# Mutating a minibinder against a DUF3168 domain-containing protein

The target is a DUF3168 domain-containing protein from Alphaproteobacteria.

Target sequence: MNLKADLRARLAADTAIAALVGNAVSWFEKNRADGYPCLILNTIEPGRDYTHEGPDGLDNPRIQFDCYGTTDVQADALALAVRDEMEGSGVWGGSRFGPGFLESENSFTEGEQDGGQRLYRVSLDFTFYHSAI

Starting binder sequence: EPLPPPRTPDELAEYMRQLRFRIADRQRERFVEEYRRNGGRGDFRAEFERLERRLQRILRNLEDFLRELVAALKRQ

The predicted pose of the binder on its target:
């Protein structure tokens, strides 16, 4: 199953997202070499389908998209780009993606400890259908 | 509680009927909460109409996706 790789590739290929983060899209934690803004993905619910229809079955995962910026405007811009992209559907790699539904949106600040870079995060949870081709 | 995915056109129609109300209500609720959190700033009517257009587009796309899935299952 390549959902994670295919979703990362989908997001990194989107023009609006790439204009903001370049290739700084990663699962679970930011890559050390990536700067800000960046996009971090986490599985909240895998949503695996146990049906016996078709070769791979249908998933309905809940994924969290953490949109980081060094300003609130930057984080909001990334979040908007992610919302616009995830509303669509299509095929990327070996994955068919249905349109995403925004389940929650929350905003946070981070990184103020002892002179650290202040960060703004908008966390978006989407659910969508996914099947392997 | 998740709805089981539809496997026939009749199941798809019922699934979409239930889902439209469930998701639309959730998204409207989130919009109202966010609007209140922002102190009621902005043009509420224009922003609400934009939300409605987005929801209708998303629901149409989901129905199309599931219709293709049901058609693929039928060919098996």
């Amino acid at each position: 199953m390549n959902l994670k790789a295919d979703l990362r590739a989908r997001l990194a290929a989107d023009t609006a997202i790439a204009a903001l983060v370049g290739n700084a899209v990663s699962w679970f934690e930011k890559n050390r070499a990536d700067g800000y803004p960046c996009l971090i993905l986490n599985t909240i619910e895998p949503g695996r389908d146990y049906t016996h229809e078709g070769p791979d079955g249908l998933d309905n995962p809940r994924i969290q998209f953490d949109c980081y910026g060094t300003t609130d405007v930057q984080a909001d811009a990334l979040a908007l780009a992610v919302r616009d992209e995830m509303e669509g559907s299509g095929v990327w790699g070996g994955s068919r993606f249905g349109p995403g539904f925004l389940e929650s949106e929350n905003s946070f600040t981070e990184g103020e400890q002892d002179g650290g870079q202040r960060l703004y995060r908008v966390s978006l949870d989407f659910t969508f259908y996914h099947s392997a081709i | 509680e998740p709805l089981p995915p539809p496997r026939t056109p009749d199941e798809l129609a019922e699934y979409m009927r239930q889902l439209r109300f469930r998701i639309a209500d959730r998204q409207r609720e989130r919009f109202v909460e966010e609007y209140r959190r922002n102190g009621g700033r902005g043009d509420f009517r224009a922003e609400f109409e934009r939300l409605e257009r987005r929801l209708q587009r998303i629901l149409r796309n989901l129905e199309d996706f599931l219709r293709e899935l049901v058609a693929a299952l039928k060919r098996q």

Nothing here comes from a binding experiment: every structure and outcome is a computed prediction.

## P5→L + R57→K

Binder P5 lies in a loop and R57 in helix 2. Their contacts are unknown, since the starting design cannot be placed reliably on the target. Will the target be bound less tightly after P5→L + R57→K?

Result: No, about equally tightly, by prediction. L5 rests against target L58, while K57 finds no lasting partner. The nonpolar contact brings no evident gain, and the starting design remains the parent sequence.

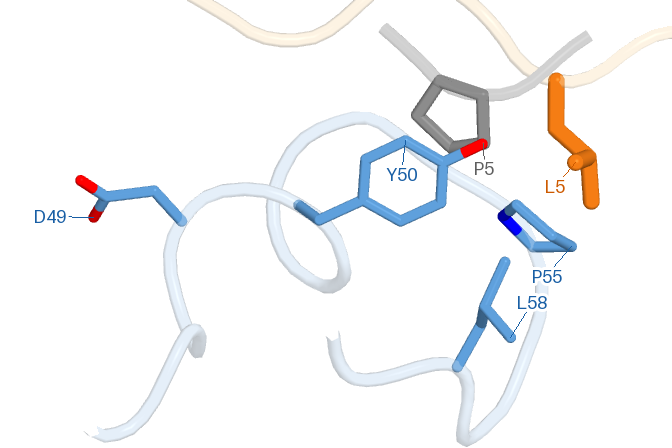
P5→L near target D49, Y50, P55 and L58, with the old side chain gray, the new one orange and target residues blue. In every panel, a dashed line is a polar contact in that particular model; the text goes by what most predictions agree on, which may be fewer bonds.

## N38→R

Binder N38, in helix 1, has no known partner. Is N38→R predicted to help, hurt or be neutral?

Result: Neutral. The longer, positively charged side chain leaves the binding mode unresolved, and the mutation is dropped.

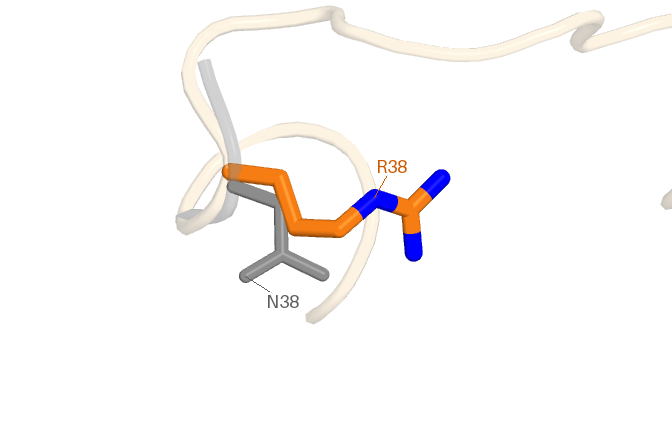
N38→R, with the old binder overlaid on the new pose and no target residue near enough to draw.

## L59→F

Binder L59 sits in helix 2, its contacts also undefined. Would the L59→F mutant bind the target less well than the parent sequence?

Result: No, it is expected to bind about as well. An aromatic ring here does not settle the binder's placement, so leucine stays.

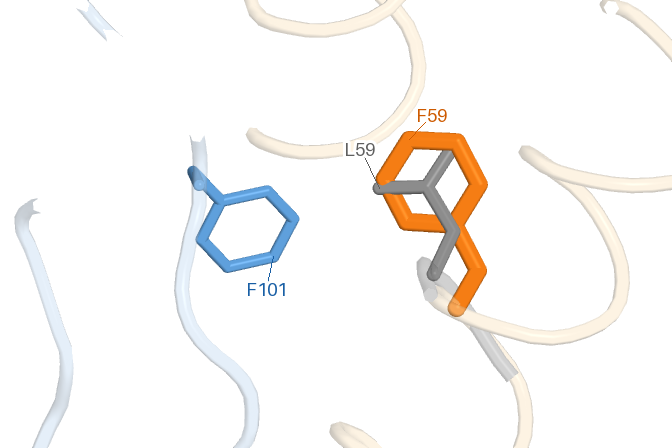
L59→F, shown with target F101.

## I23→L + E34→Q

Binder I23 and E34 belong to helix 1, and neither can be assigned a contact. Would the I23→L + E34→Q mutant be a stronger or a weaker candidate for binding?

Result: Neither; it is modelled as equivalent. L23 leans on target F101, while Q34 makes no consistent contact. Leucine is a reasonable partner for an aromatic ring, but that seems insufficient here, and neither mutation is kept.

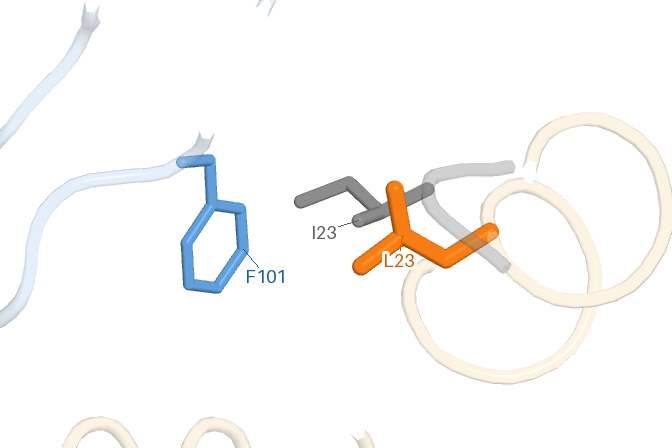
I23→L beside target F101.

## I23→V

Valine shortens binder I23, whose partners in the parent sequence remain uncertain, by one carbon. Will the target be bound less tightly after I23→V?

Result: No, predicted binding is about the same. The smaller side chain yields no dependable binding mode, and isoleucine is retained.

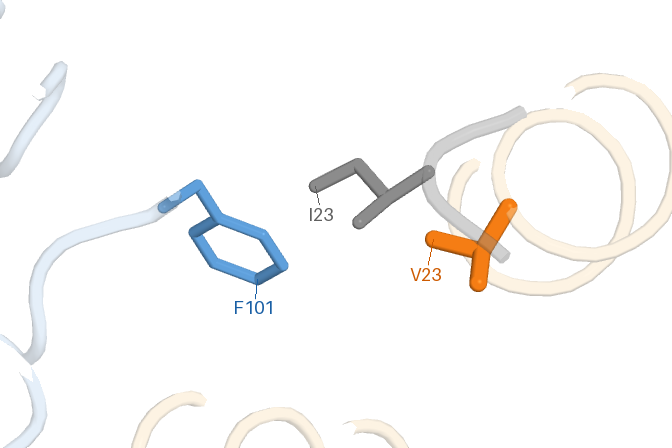
I23→V, shown with target F101.

## L69→M

Binder L69 is a helix 2 residue with no established contacts. Should L69→M be rated helpful, harmful or neutral?

Result: Neutral, as computed. Trading a branched nonpolar side chain for a more flexible one leaves the placement in doubt, and the parent sequence stands.

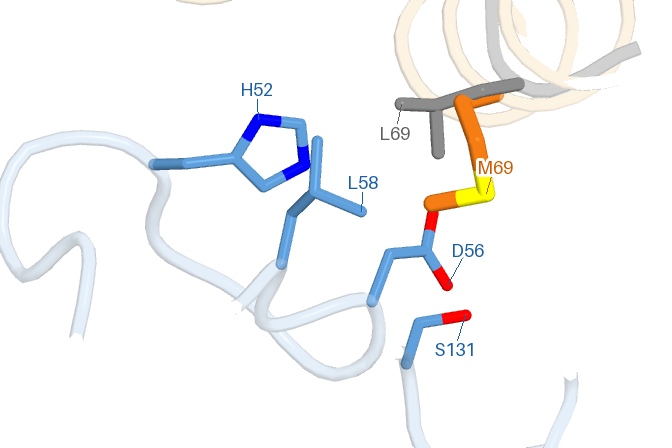
L69→M, shown with target H52, D56, L58 and S131.

## R20→F

Binder R20 is a charged residue in helix 1, again without known contacts. Would the R20→F mutant be a stronger or a weaker candidate for binding?

Result: Far stronger, the prediction suggests. The binder now takes a defined position, with F20 against target F101. Two aromatic rings can shield each other from water, whereas burying arginine's charge is costly, which probably explains the gain. This mutant becomes the parent sequence.

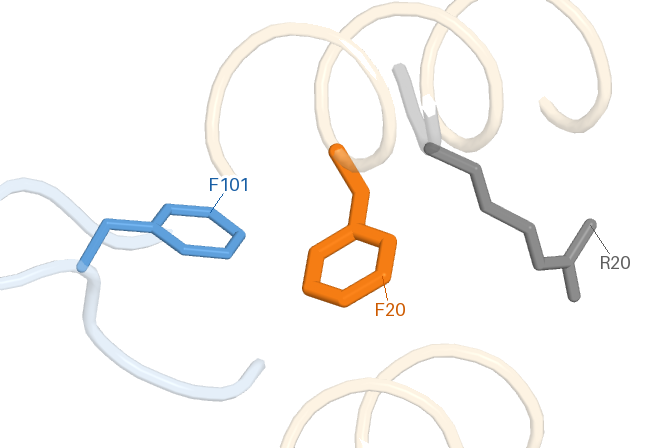
R20→F beside target F101, with the old binder overlaid on the new pose.

## M16→I

Binder M16, a turn from F20 in helix 1, lies against target L58 and Y129. Would the M16→I mutant bind less well than the parent sequence?

Result: No, it is predicted to bind better. I16 keeps only the Y129 contact, and binder N61 loses a hydrogen bond to target S89, so the contacts do not explain the gain. Perhaps the stiffer isoleucine gives up less freedom on binding. The mutation is carried forward.

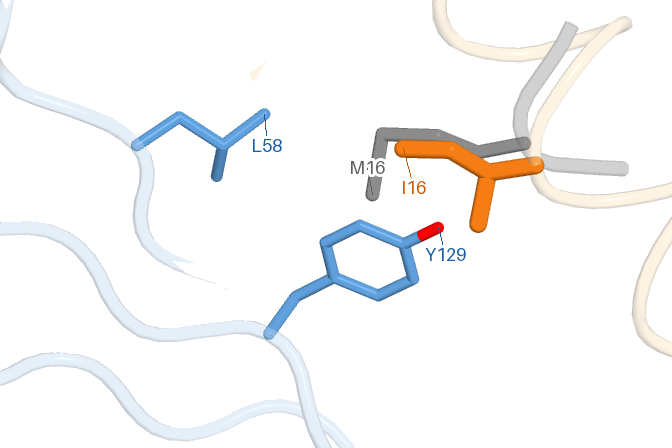
M16→I, shown with target L58 and Y129.

## P6→L

Binder P6 is a loop residue with no persistent target contact. Will the target be bound less tightly after P6→L?

Result: No, about equally tightly in the model. L6 does not engage the target either, so its nonpolar surface probably goes unused. Proline stays.

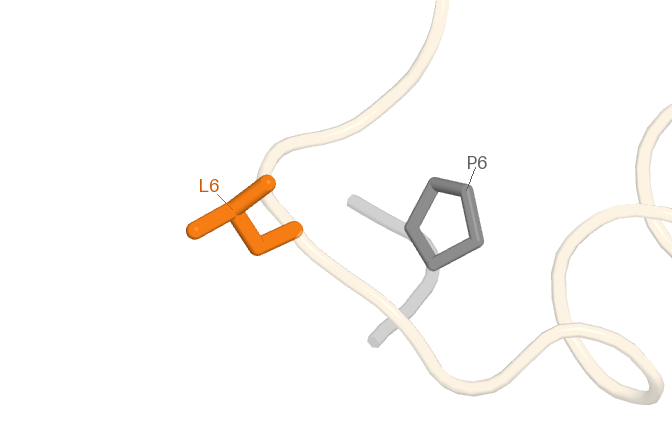
P6→L, with the old binder overlaid on the new pose and no target residue within drawing range.

## F20→R

Binder F20 rests on target F101, and this mutation restores the original arginine. Does F20→R help, hurt or make no difference?

Result: It hurts predicted binding greatly. The binder no longer has a reliable position on the target, even with I16 present. This supports the view that the ring contact anchors the interface, and F20 is retained.

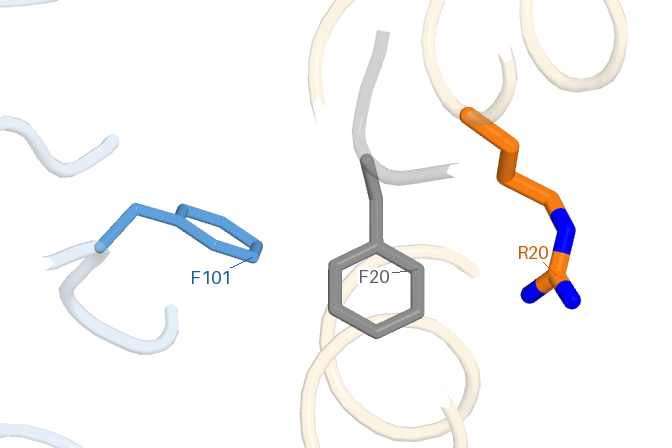
F20→R, shown with target F101.

## R57→Q + E68→V

In helix 2, binder R57 hydrogen-bonds to the backbone of target D84 and lies against E87, while binder E68 touches target R96. Would the R57→Q + E68→V mutant bind less well than the parent sequence?

Result: Yes, far less well by prediction, and its placement becomes uncertain. Both mutations remove a charge near an opposite one on the target, and valine is also a poor helix former. Either effect could contribute, and the blame cannot be divided. Both mutations are discarded.

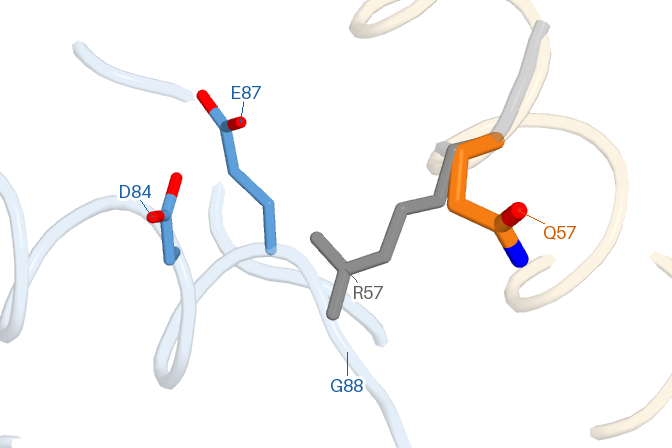
R57→Q near target D84, E87 and G88, with the mutant overlaid on the earlier design's pose.

## R7→K + E68→G

Binder R7, in the loop, has no regular partner, and E68 lies against target R96. Would the R7→K + E68→G mutant be a stronger or a weaker candidate for binding?

Result: Neither; the two appear equivalent in the prediction. K7 stays free, G68 only grazes target R96, and binder R75 now brings its own positive charge near R96. The glutamate thus seems dispensable, suggesting that its loss alone does not explain the previous mutant's decline. The parent sequence is unchanged.

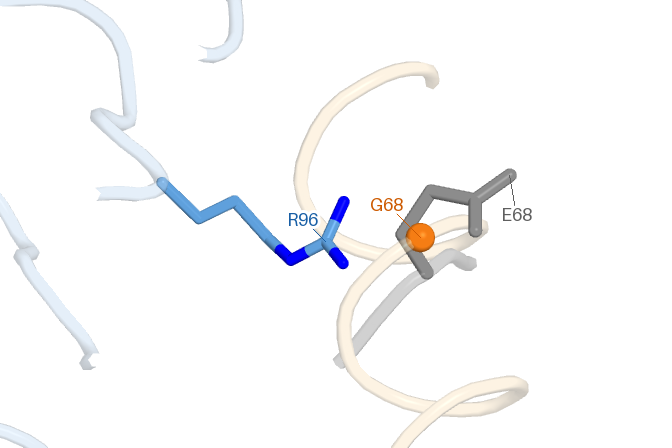
E68→G beside target R96.

## I23→E + E68→K

Binder I23 contacts target F101 from helix 1, and binder E68 meets target R96 from helix 2. Will the target be bound less tightly after I23→E + E68→K?

Result: Yes, much less tightly, as modelled, with no trustworthy binding mode left. E23 would put a charge against a nonpolar ring, and K68 would face the like charge of R96. Both are plausible causes, though neither is tested alone. The mutant is set aside.

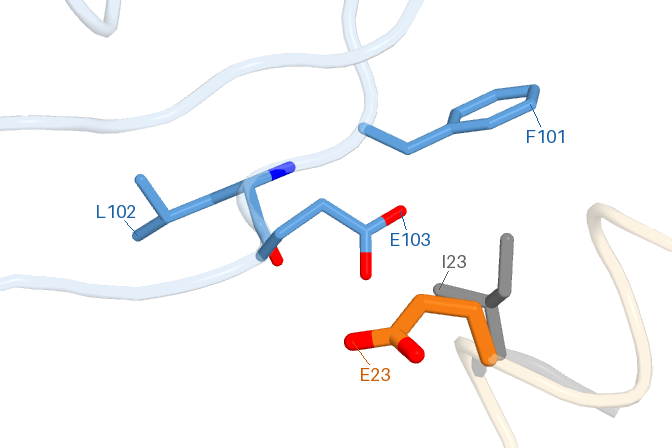
I23→E near target F101, L102 and E103, with the mutant overlaid on the earlier design's pose.

## L19→A + I23→W

In helix 1, binder L19 just brushes target Y129, and binder I23 sits against target F101. Is L19→A + I23→W expected to help, hurt or be neutral?

Result: It helps, by prediction. W23 covers target F101 and L102 and hydrogen-bonds to the L102 backbone, while A19 lightly touches F101 and Y129. Binder R26 gains a salt bridge with target E103, and binder R30 a hydrogen bond to that residue's backbone, although binder R57 loses its bond to target D84.

Tryptophan offers both a broad ring and a hydrogen-bond donor, which may suit this target strand, and alanine may let the helix settle closer. The credit belongs to the pair, and both enter the parent sequence.

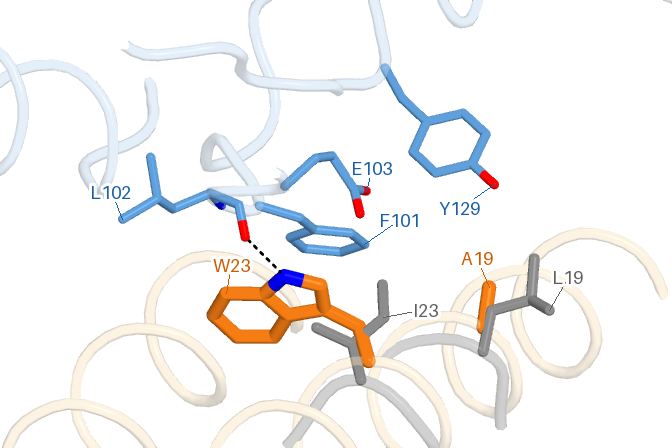
L19→A + I23→W, shown with target F101, L102, E103 and Y129.

## A19→M + W23→S

Binder A19 skims target F101 and Y129, while binder W23 lies across target F101 and L102 and bonds to the latter's backbone. Would the A19→M + W23→S mutant bind less well than the parent sequence?

Result: No, its computed binding is about as good. M19 remains marginal, and S23 keeps only the F101 contact. Elsewhere, binder R30 and R57 hydrogen-bond to the backbones of target L102 and D84, respectively, and binder R54 forms a salt bridge with D84. These polar links may offset the missing ring. With no clear gain, A19 and W23 stay.

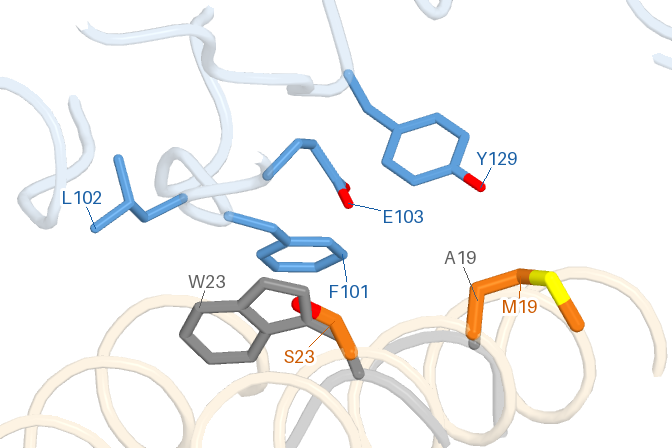
A19→M + W23→S, shown with target F101, L102, E103 and Y129.

## R7→K

Binder R7 still makes no lasting contact from its loop. Would the R7→K mutant be a stronger or a weaker candidate for binding?

Result: Neither; it is predicted to be equivalent. Lysine keeps the charge and also stays clear of the target, so the interface probably changes little. The mutation is not adopted.

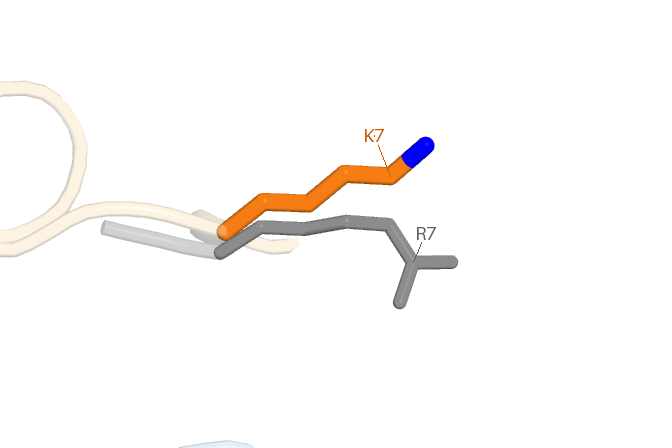
R7→K, with no target residue close enough to show.

## Which design comes out best?

The best design carries M16→I + L19→A + R20→F + I23→W. It is predicted to bind far better than the starting design, through a confidently modelled interface.

Final binder sequence: EPLPPPRTPDELAEYIRQAFFRWADRQRERFVEEYRRNGGRGDFRAEFERLERRLQRILRNLEDFLRELVAALKRQ

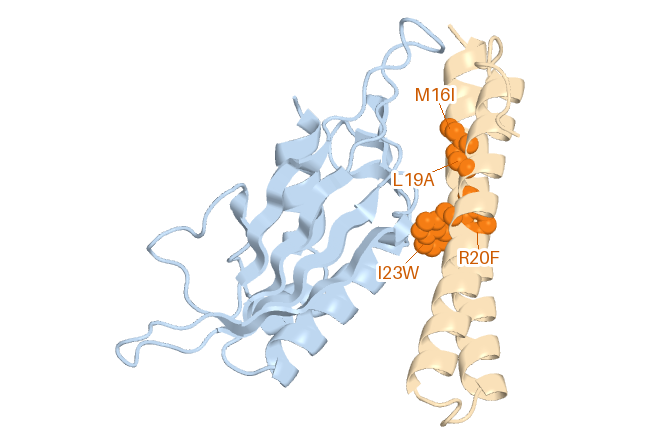
The final complex, with the target pale blue, the binder pale orange and side chains that differ from the start as orange spheres.

## What does this target want from a binder?

Above all, the predictions favor phenylalanine at binder position 20, against target F101. Along the same helix they prefer isoleucine to methionine at 16, on target Y129, while binder L12 meets target L58. Alanine at 19 with tryptophan at 23 is favored as a pair, though methionine with serine does about as well. Beyond this nonpolar patch, binder R26 and R30 supply polar contacts to target E103.

In the modelled helix 2, binder I58 and L62 cover target P99, binder F65 lies over target R96, F97, G98 and Y129, and binder L69 reaches target L58. Binder N61 hydrogen-bonds with target E87 and S89, and binder R54 forms a salt bridge with target E87 despite the nearby positive charge of target R83. These contacts suggest a nonpolar face with polar support, but no mutant tests them in a reliably placed binder.

The predictions strongly disfavor arginine at binder position 20 and the pairs I23→E + E68→K and R57→Q + E68→V. They argue for keeping charge away from target F101, and show no benefit from the mutations tried at binder loop positions 5 to 7.